# Reshaping a minibinder against a bacterial AAA family ATPase

An arginine stands out on the target, a bacterial AAA family ATPase: it meets both aromatic and acidic side chains where the 64-residue minibinder turns from its second helix into its third. All structures and binding effects described here are computed, and none has been measured.

Target sequence: MAKVIMTCGNLCSGKSTYAEKLGKELRAVVLSIDELMTTVLGRELGDMHDEYVRRCEQYLYKKAAETALAGTDVIIDWGFWKKAQRGYAREFFRQQGIDCEFHYIAVSNEEWERRIAARNAEVLNGRSDVYHIDSGLLEKFRTMFEEPDRQEMDMWIE

Starting binder: ELSLYELYDKMDPDNVSEEEIEIARKLYSQISKNMKYFADEYDIYSFLYKARKKVEEILIKAAQ

Modelled complex:
């Protein structure tokens, strides 16, 4: 029976790289919300941003279910930052008799901060300036991500 | 000592001191810069967009 694998990870956790590698290994369809939104809607959606994210998630849940029921493994590639979001996804697939699992890509706070700094340096390519992210902003990003319990995850990637 | 984003959490657009107005100007500049850096991070964009809207409201009211 085909299954749905959902990735869970904070900004810069390597989540999408993991999803791509696993998709090749399983010959799974990778469904990326970033790809969908960038392709169809663009960026900086302003007041409509949250509504379009919600609509895209609904669409991708339906497509994931269709694909799994057709016999093809699926990987849903987005962060699943909130516990409520993760609970909703499990219930959505359970109600349809579809096996699903969560894979958490764990990164230490120290490594996470290092990766964010490196990402910002890459954005500024060719500049001598190093963007220093305010510590309060980093804490906001950290608290926006609701870390899962080990019992909540089917795979814990350290 | 509170960071800019900790101060942001405590701001009420309907009751802002002159000191908070200067903090709001600093916040607006930093948020706008971060929106550029995180434009394709949808959870981050959502937070930053809403934060800038709150700060804009503060600055608009201060100009009246």
């Amino acid at each position: 029976m085909a299954k749905v694998i959902m990735t869970c990870g904070n900004l810069c956790s390597g989540k999408s790289t993991y999803a791509e590698k696993l998709g090749k290994e399983l010959r799974a369809v990778v469904l990326s919300i970033d790809e969908l939104m960038t392709t169809v809607l663009g960026r900086e959606l302003g007041d409509m941003h949250d509504e379009y994210v919600r609509r895209c998630e609904q669409y991708l849940y339906k497509k994931a279910a269709e694909t799994a029921l057709a016999g093809t493994d699926v990987i849903i590639d987005w962060g699943f930052w909130k516990k409520a979001q993760r609970g909703y996804a499990r219930e959505f697939f359970r109600q349809q008799g579809i096996d699903c699992e969560f894979h958490y890509i764990a990164v230490s706070n120290e490594e996470w901060e290092r990766r964010i700094a490196a990402r910002n340096a890459e954005v500024l390519n060719g500049r001598s300036d190093v963007y220093h992210i305010d510590s309060g902003l980093l804490e906001k990003f950290r608290t926006m991500f609701e870390e899962p319990d080990r019992q909540e995850m089917d795979m814990w990637i350290e | 000592e509170l960071s800019l984003y900790e101060l942001y959490d405590k701001m009420d657009p309907d009751n802002v001191s002159e000191e908070e107005i200067e903090i709001a100007r600093k916040l607006y500049s930093q948020i706008s810069k971060n929106m550029k850096y995180f434009a394709d991070e949808y959870d981050i964009y959502s937070f930053l967009y809403k934060a800038r809207k709150k700060v804009e409201e503060i600055l608009i009211k201060a100009a009246q």

Each variant is built on the working design, the best so far, and compared with it.

## F38->S

Binder F38, in helix 2, rests against target L11, R119 and F141. Swapping it for serine is predicted to weaken binding. S38 touches only target Y131, probably leaving a largely greasy surface uncovered. F38 stays.

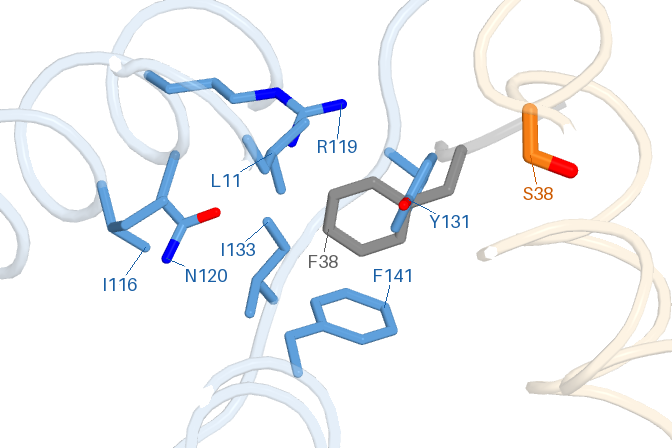
F38->S near target L11, R119, Y131 and F141, with the old side chain gray, the new one orange and target residues blue. Here and below, any dashes link polar atoms that lie close in one sampled model; the text counts only contacts that most of the models share.

## Y49->I

In helix 3, binder Y49 lies on target G46 and D47 and hydrogen-bonds to D47. With isoleucine, computed binding goes down. I49 keeps only the G46 contact, likely because it has no hydroxyl to offer the aspartate. The tyrosine remains.

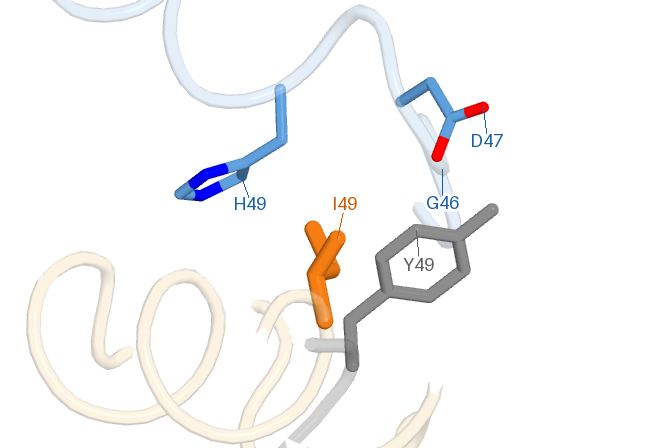
Y49->I beside target G46, D47 and H49.

## Y42->K/I44->A

Early in helix 3, binder Y42 touches target V53, while I44 contacts target W81 and F141. Together these swaps are predicted to strengthen binding greatly. K42 runs along target I33, V53 and W78 and forms a salt bridge with E57; A44 sits against target L11 and F141. Lysine plausibly suits this spot by pairing a greasy stem with a charged tip, though neither swap is tested alone. Both enter the working design.

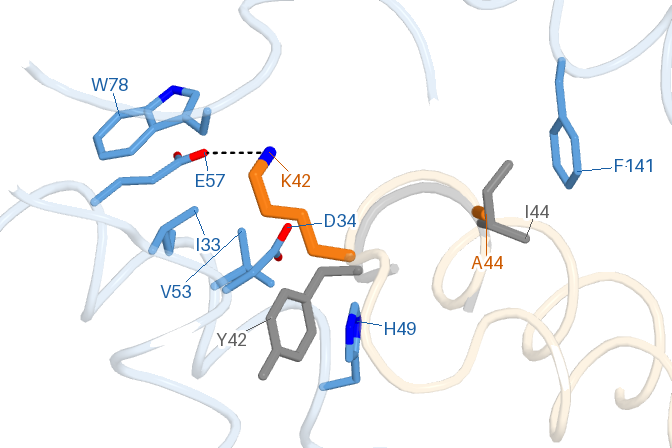
Y42->K/I44->A among target I33, V53, E57, W78 and F141.

## Y37->V

Binder Y37, late in helix 2, contacts target N120, L124 and Y131, and its backbone hydrogen-bonds to target R119. Valine is predicted to be beneficial. It nestles against target R119, N120, V123 and L124, while binder S3 and L4 gain hydrogen bonds around target D134. A compact side chain may let the whole binder settle closer. V37 is carried forward.

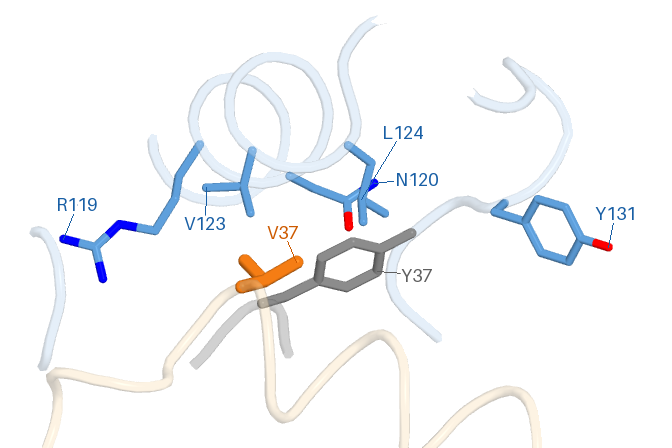
Y37->V with target R119, N120, V123, L124 and Y131.

## K36->W/K53->N

Binder K36 only grazes target V123, whereas K53, in helix 3, forms a salt bridge with target D47. This variant is predicted to be severely damaging. W36 leans on V123, but N53 hardly reaches D47. Losing the charge pair may outweigh the added contact, although either swap could be responsible. Both lysines stay.

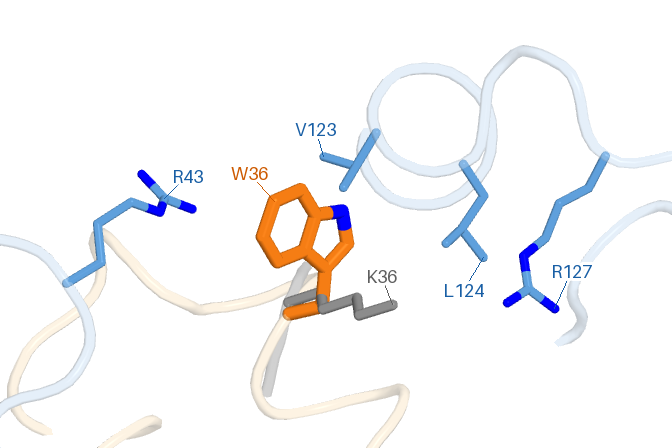
K36->W near target V123, L124 and R127.

## D40->G

In the loop before helix 3, binder D40 pairs with target R119. Glycine is predicted to diminish binding. G40 merely brushes target D34 and R43, and the missing salt bridge and a floppier loop are both plausible costs. D40 is retained.

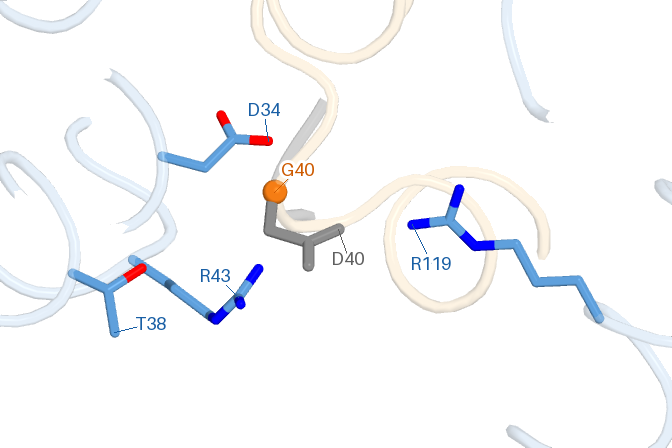
D40->G near target D34, R43 and R119.

## N34->Q/D43->E

Binder N34, in helix 2, touches target L137, and D43, in helix 3, lies against target W81. Lengthening both is predicted to be neutral. Both contacts persist and Q34 adds a hydrogen bond to target N120, but a backbone bond from binder Y5 to target D134 disappears, perhaps offsetting it. The working design is unchanged.

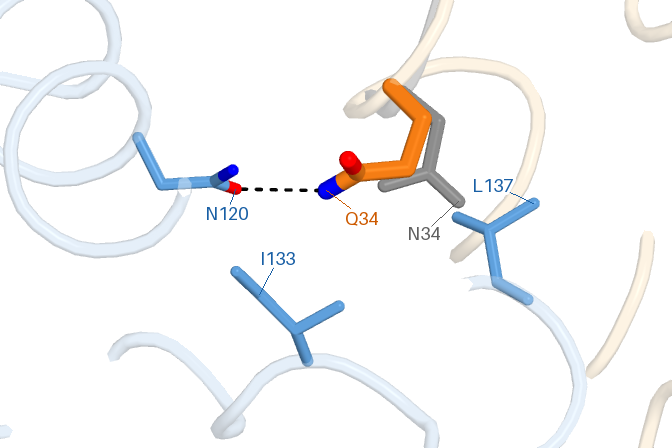
N34->Q beside target N120, I133 and L137.

## F47->N

From helix 3, binder F47 covers target L137, K140 and M144. With asparagine, computed binding goes down sharply. N47 contacts target K140, F141 and M144 but loses L137. A small polar amide is probably a poor cover for this hydrophobic patch, and F47 stays.

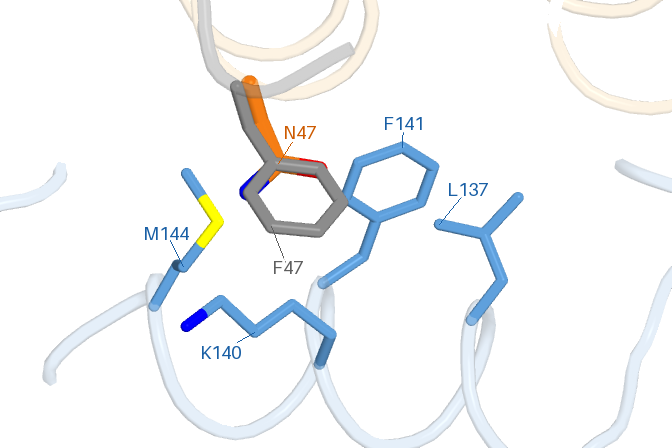
F47->N against target L137, K140, F141 and M144.

## S46->T/K50->H

Both helix 3 residues engage target D50, binder S46 by a hydrogen bond and K50 by a salt bridge. The double swap is predicted to be deleterious. T46 bonds to target H49 instead, and H50 offers the aspartate only a hydrogen bond. Weaker pairing with that acid is a likely cause, and neither swap is kept.

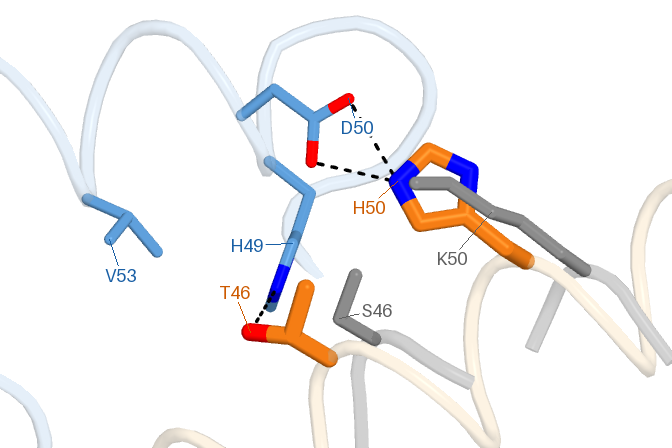
S46->T/K50->H with target H49, D50 and V53.

## V37->A/A44->L

Binder V37 contacts target R119, N120, V123 and L124, while A44 touches target F141. This combination is predicted to weaken binding markedly. A37 retains only V123, whereas L44 spreads across target L11, W81, F141 and M144. Alanine may underfill one site, leucine may crowd the other, or both. The variant is dropped.

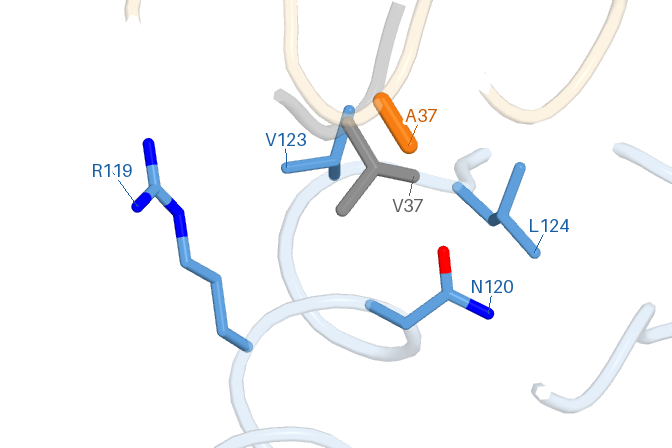
V37->A facing target R119, N120, V123 and L124.

## Y5->R/S46->A

In helix 1, binder Y5 lies across target D134, G136 and L137, with a backbone hydrogen bond to D134. Binder S46 bonds to target D50. Replacing both is predicted to be highly deleterious. R5 only skims target G136 and E139, and A46 has no hydroxyl for D50. Separate anchors seem to loosen at once, so their shares are unclear. Y5 and S46 remain.

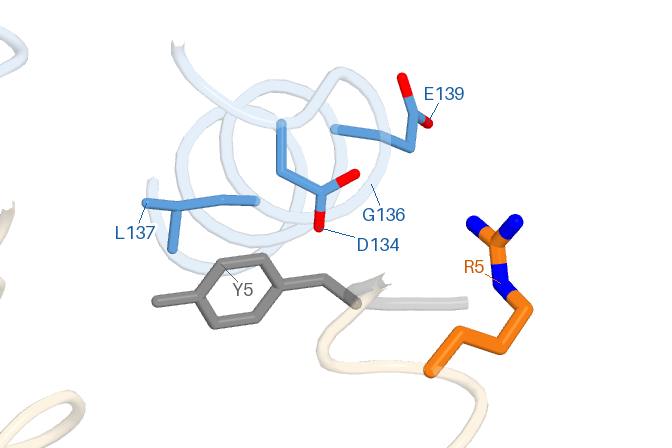
Y5->R near target D134, G136, L137 and E139.

## V37->I/D43->S

Binder V37 sits against the target helix running from R119 to L124, and D43 touches target W81. Computed binding goes down with these swaps. I37 stays on that helix and S43 still meets W81, so local contacts explain little, although the binder's N-terminus loses hydrogen bonds to target D134 and G136. Neither swap is adopted.

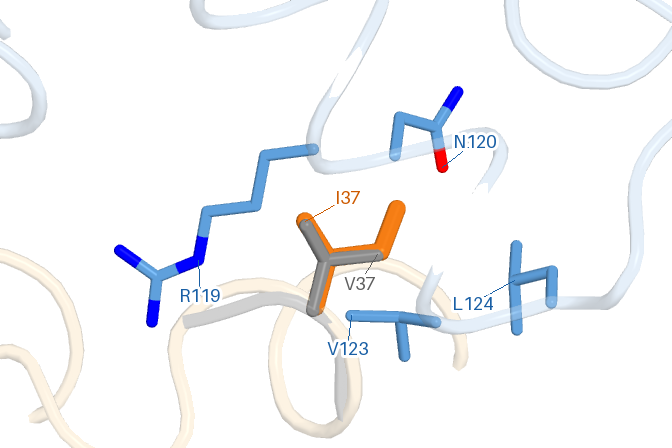
V37->I alongside target R119, N120, V123 and L124.

## K53->Y

This swap replaces the binder lysine paired with target D47. It is predicted to diminish binding substantially. Y53 touches the aspartate but cannot balance its charge. Since the variant carrying N53 also fared badly, the positive charge appears important, and K53 stays.

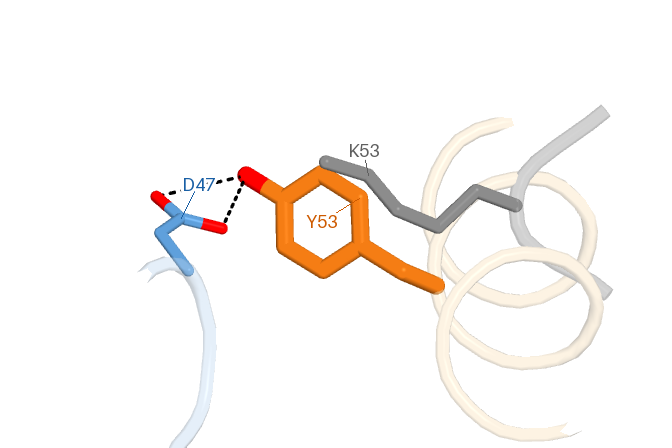
K53->Y next to target D47.

## E41->N

Binder E41, in the loop, touches target L11 and pairs with R119, though it also lies near the like-charged target D34. Asparagine is predicted to be damaging. N41 keeps only the L11 contact, suggesting that the attraction was worth more than the repulsion cost. E41 is kept.

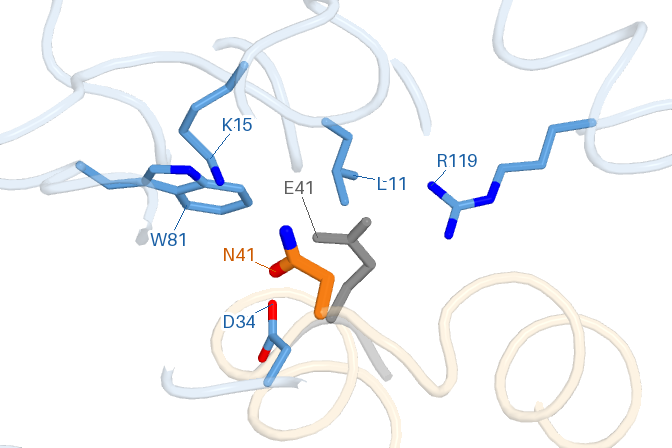
E41->N among target L11, K15, D34 and R119.

## N34->L/D43->E

Binder N34 contacts target L137, and D43 contacts target W81. This pair of swaps is predicted to boost binding. L34 reaches target I133 as well as L137, while E43 stays on W81. The neutral N34->Q/D43->E variant differs only at position 34, which points to leucine, probably because it matches these hydrophobic neighbors. Both swaps join the working design.

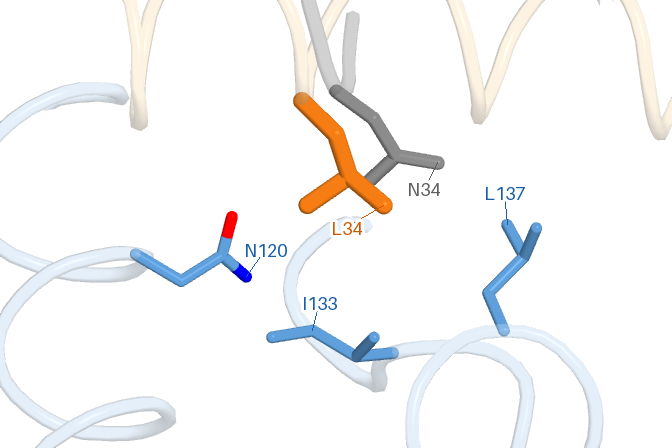
N34->L beside target N120, I133 and L137.

## F38->S/Y45->G

Binder F38 now contacts target L11, I116, R119 and F141. Binder Y45, in helix 3, rests on target E44 and H49 and hydrogen-bonds to the backbone of target L45 and G46. Removing both rings is predicted to weaken binding drastically. S38 has no stable partner, and G45 scarcely meets H49. Lost packing likely explains this, and glycine may also destabilize the helix. Both aromatics stay.

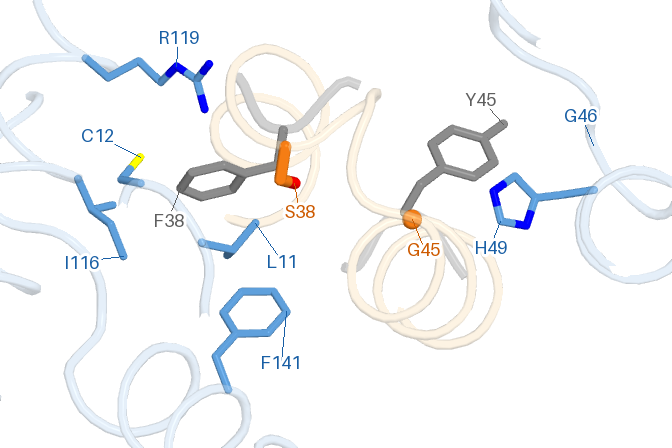
F38->S/Y45->G with target L11, G46, H49, I116, R119 and F141.

## K50->D

Binder K50 forms a salt bridge with target D50. Reversing its charge is predicted to be deleterious. Two aspartates now face each other, presumably turning attraction into repulsion, which fits the earlier decline in the histidine variant. The lysine is retained.

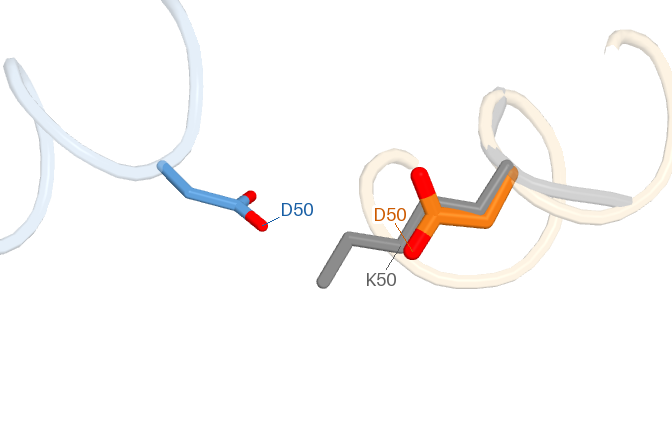
K50->D opposite target D50.

## K42->W

Binder K42 lies along target I33, V53 and W78 and pairs with E57. With tryptophan, computed binding goes down steeply. W42 contacts target I33, M37 and V53 and makes a backbone hydrogen bond to target D34, but loses W78 and the salt bridge. Like the original tyrosine, it lacks the positive tip this site seems to favor. K42 stays.

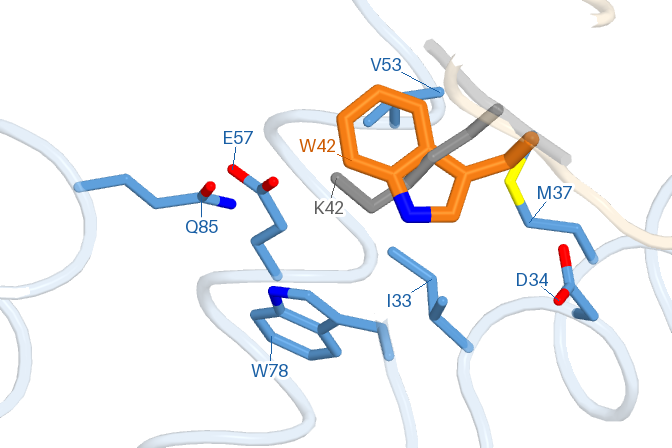
K42->W among target I33, M37, V53, E57 and W78.

## What this target wants from a binder

The best design carries N34->L/Y37->V/Y42->K/D43->E/I44->A. It is predicted to bind far more strongly than the start, with a confidently modelled interface.

Final binder: ELSLYELYDKMDPDNVSEEEIEIARKLYSQISKLMKVFADEKEAYSFLYKARKKVEEILIKAAQ

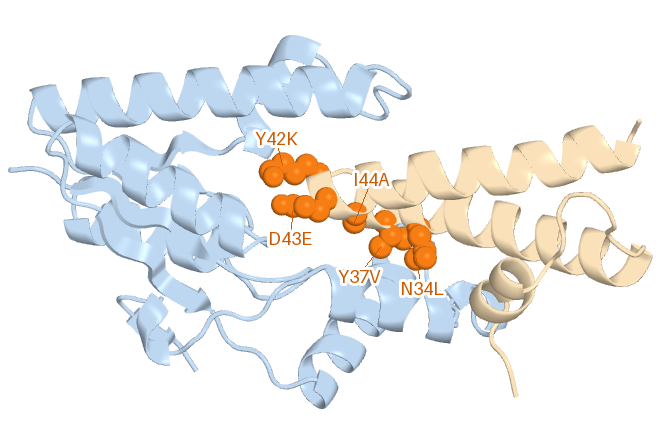
The whole final complex, with the target pale blue, the binder pale orange and the side chains that differ from the start as orange spheres.

The predictions favor hydrophobic cover for target L11, I133, L137, F141 and M144, supplied by binder L34, F38 and F47. Compact valine at binder position 37 suits the surface around target V123. Binder Y49 offers target D47 a hydroxyl, while the support for binder Y5, A44, Y45 and S46 comes only from combined swaps.

They also favor matched charges: binder K42, K50 and K53 for target E57, D50 and D47, and acidic binder residues 40 and 41 near target R119 and K15. Position 43 appears to accept either acid.

The changes to avoid, by these predictions, are small polar replacements for the phenylalanines, loss of those charges, and aromatic rings at binder positions 37, 42 and 53.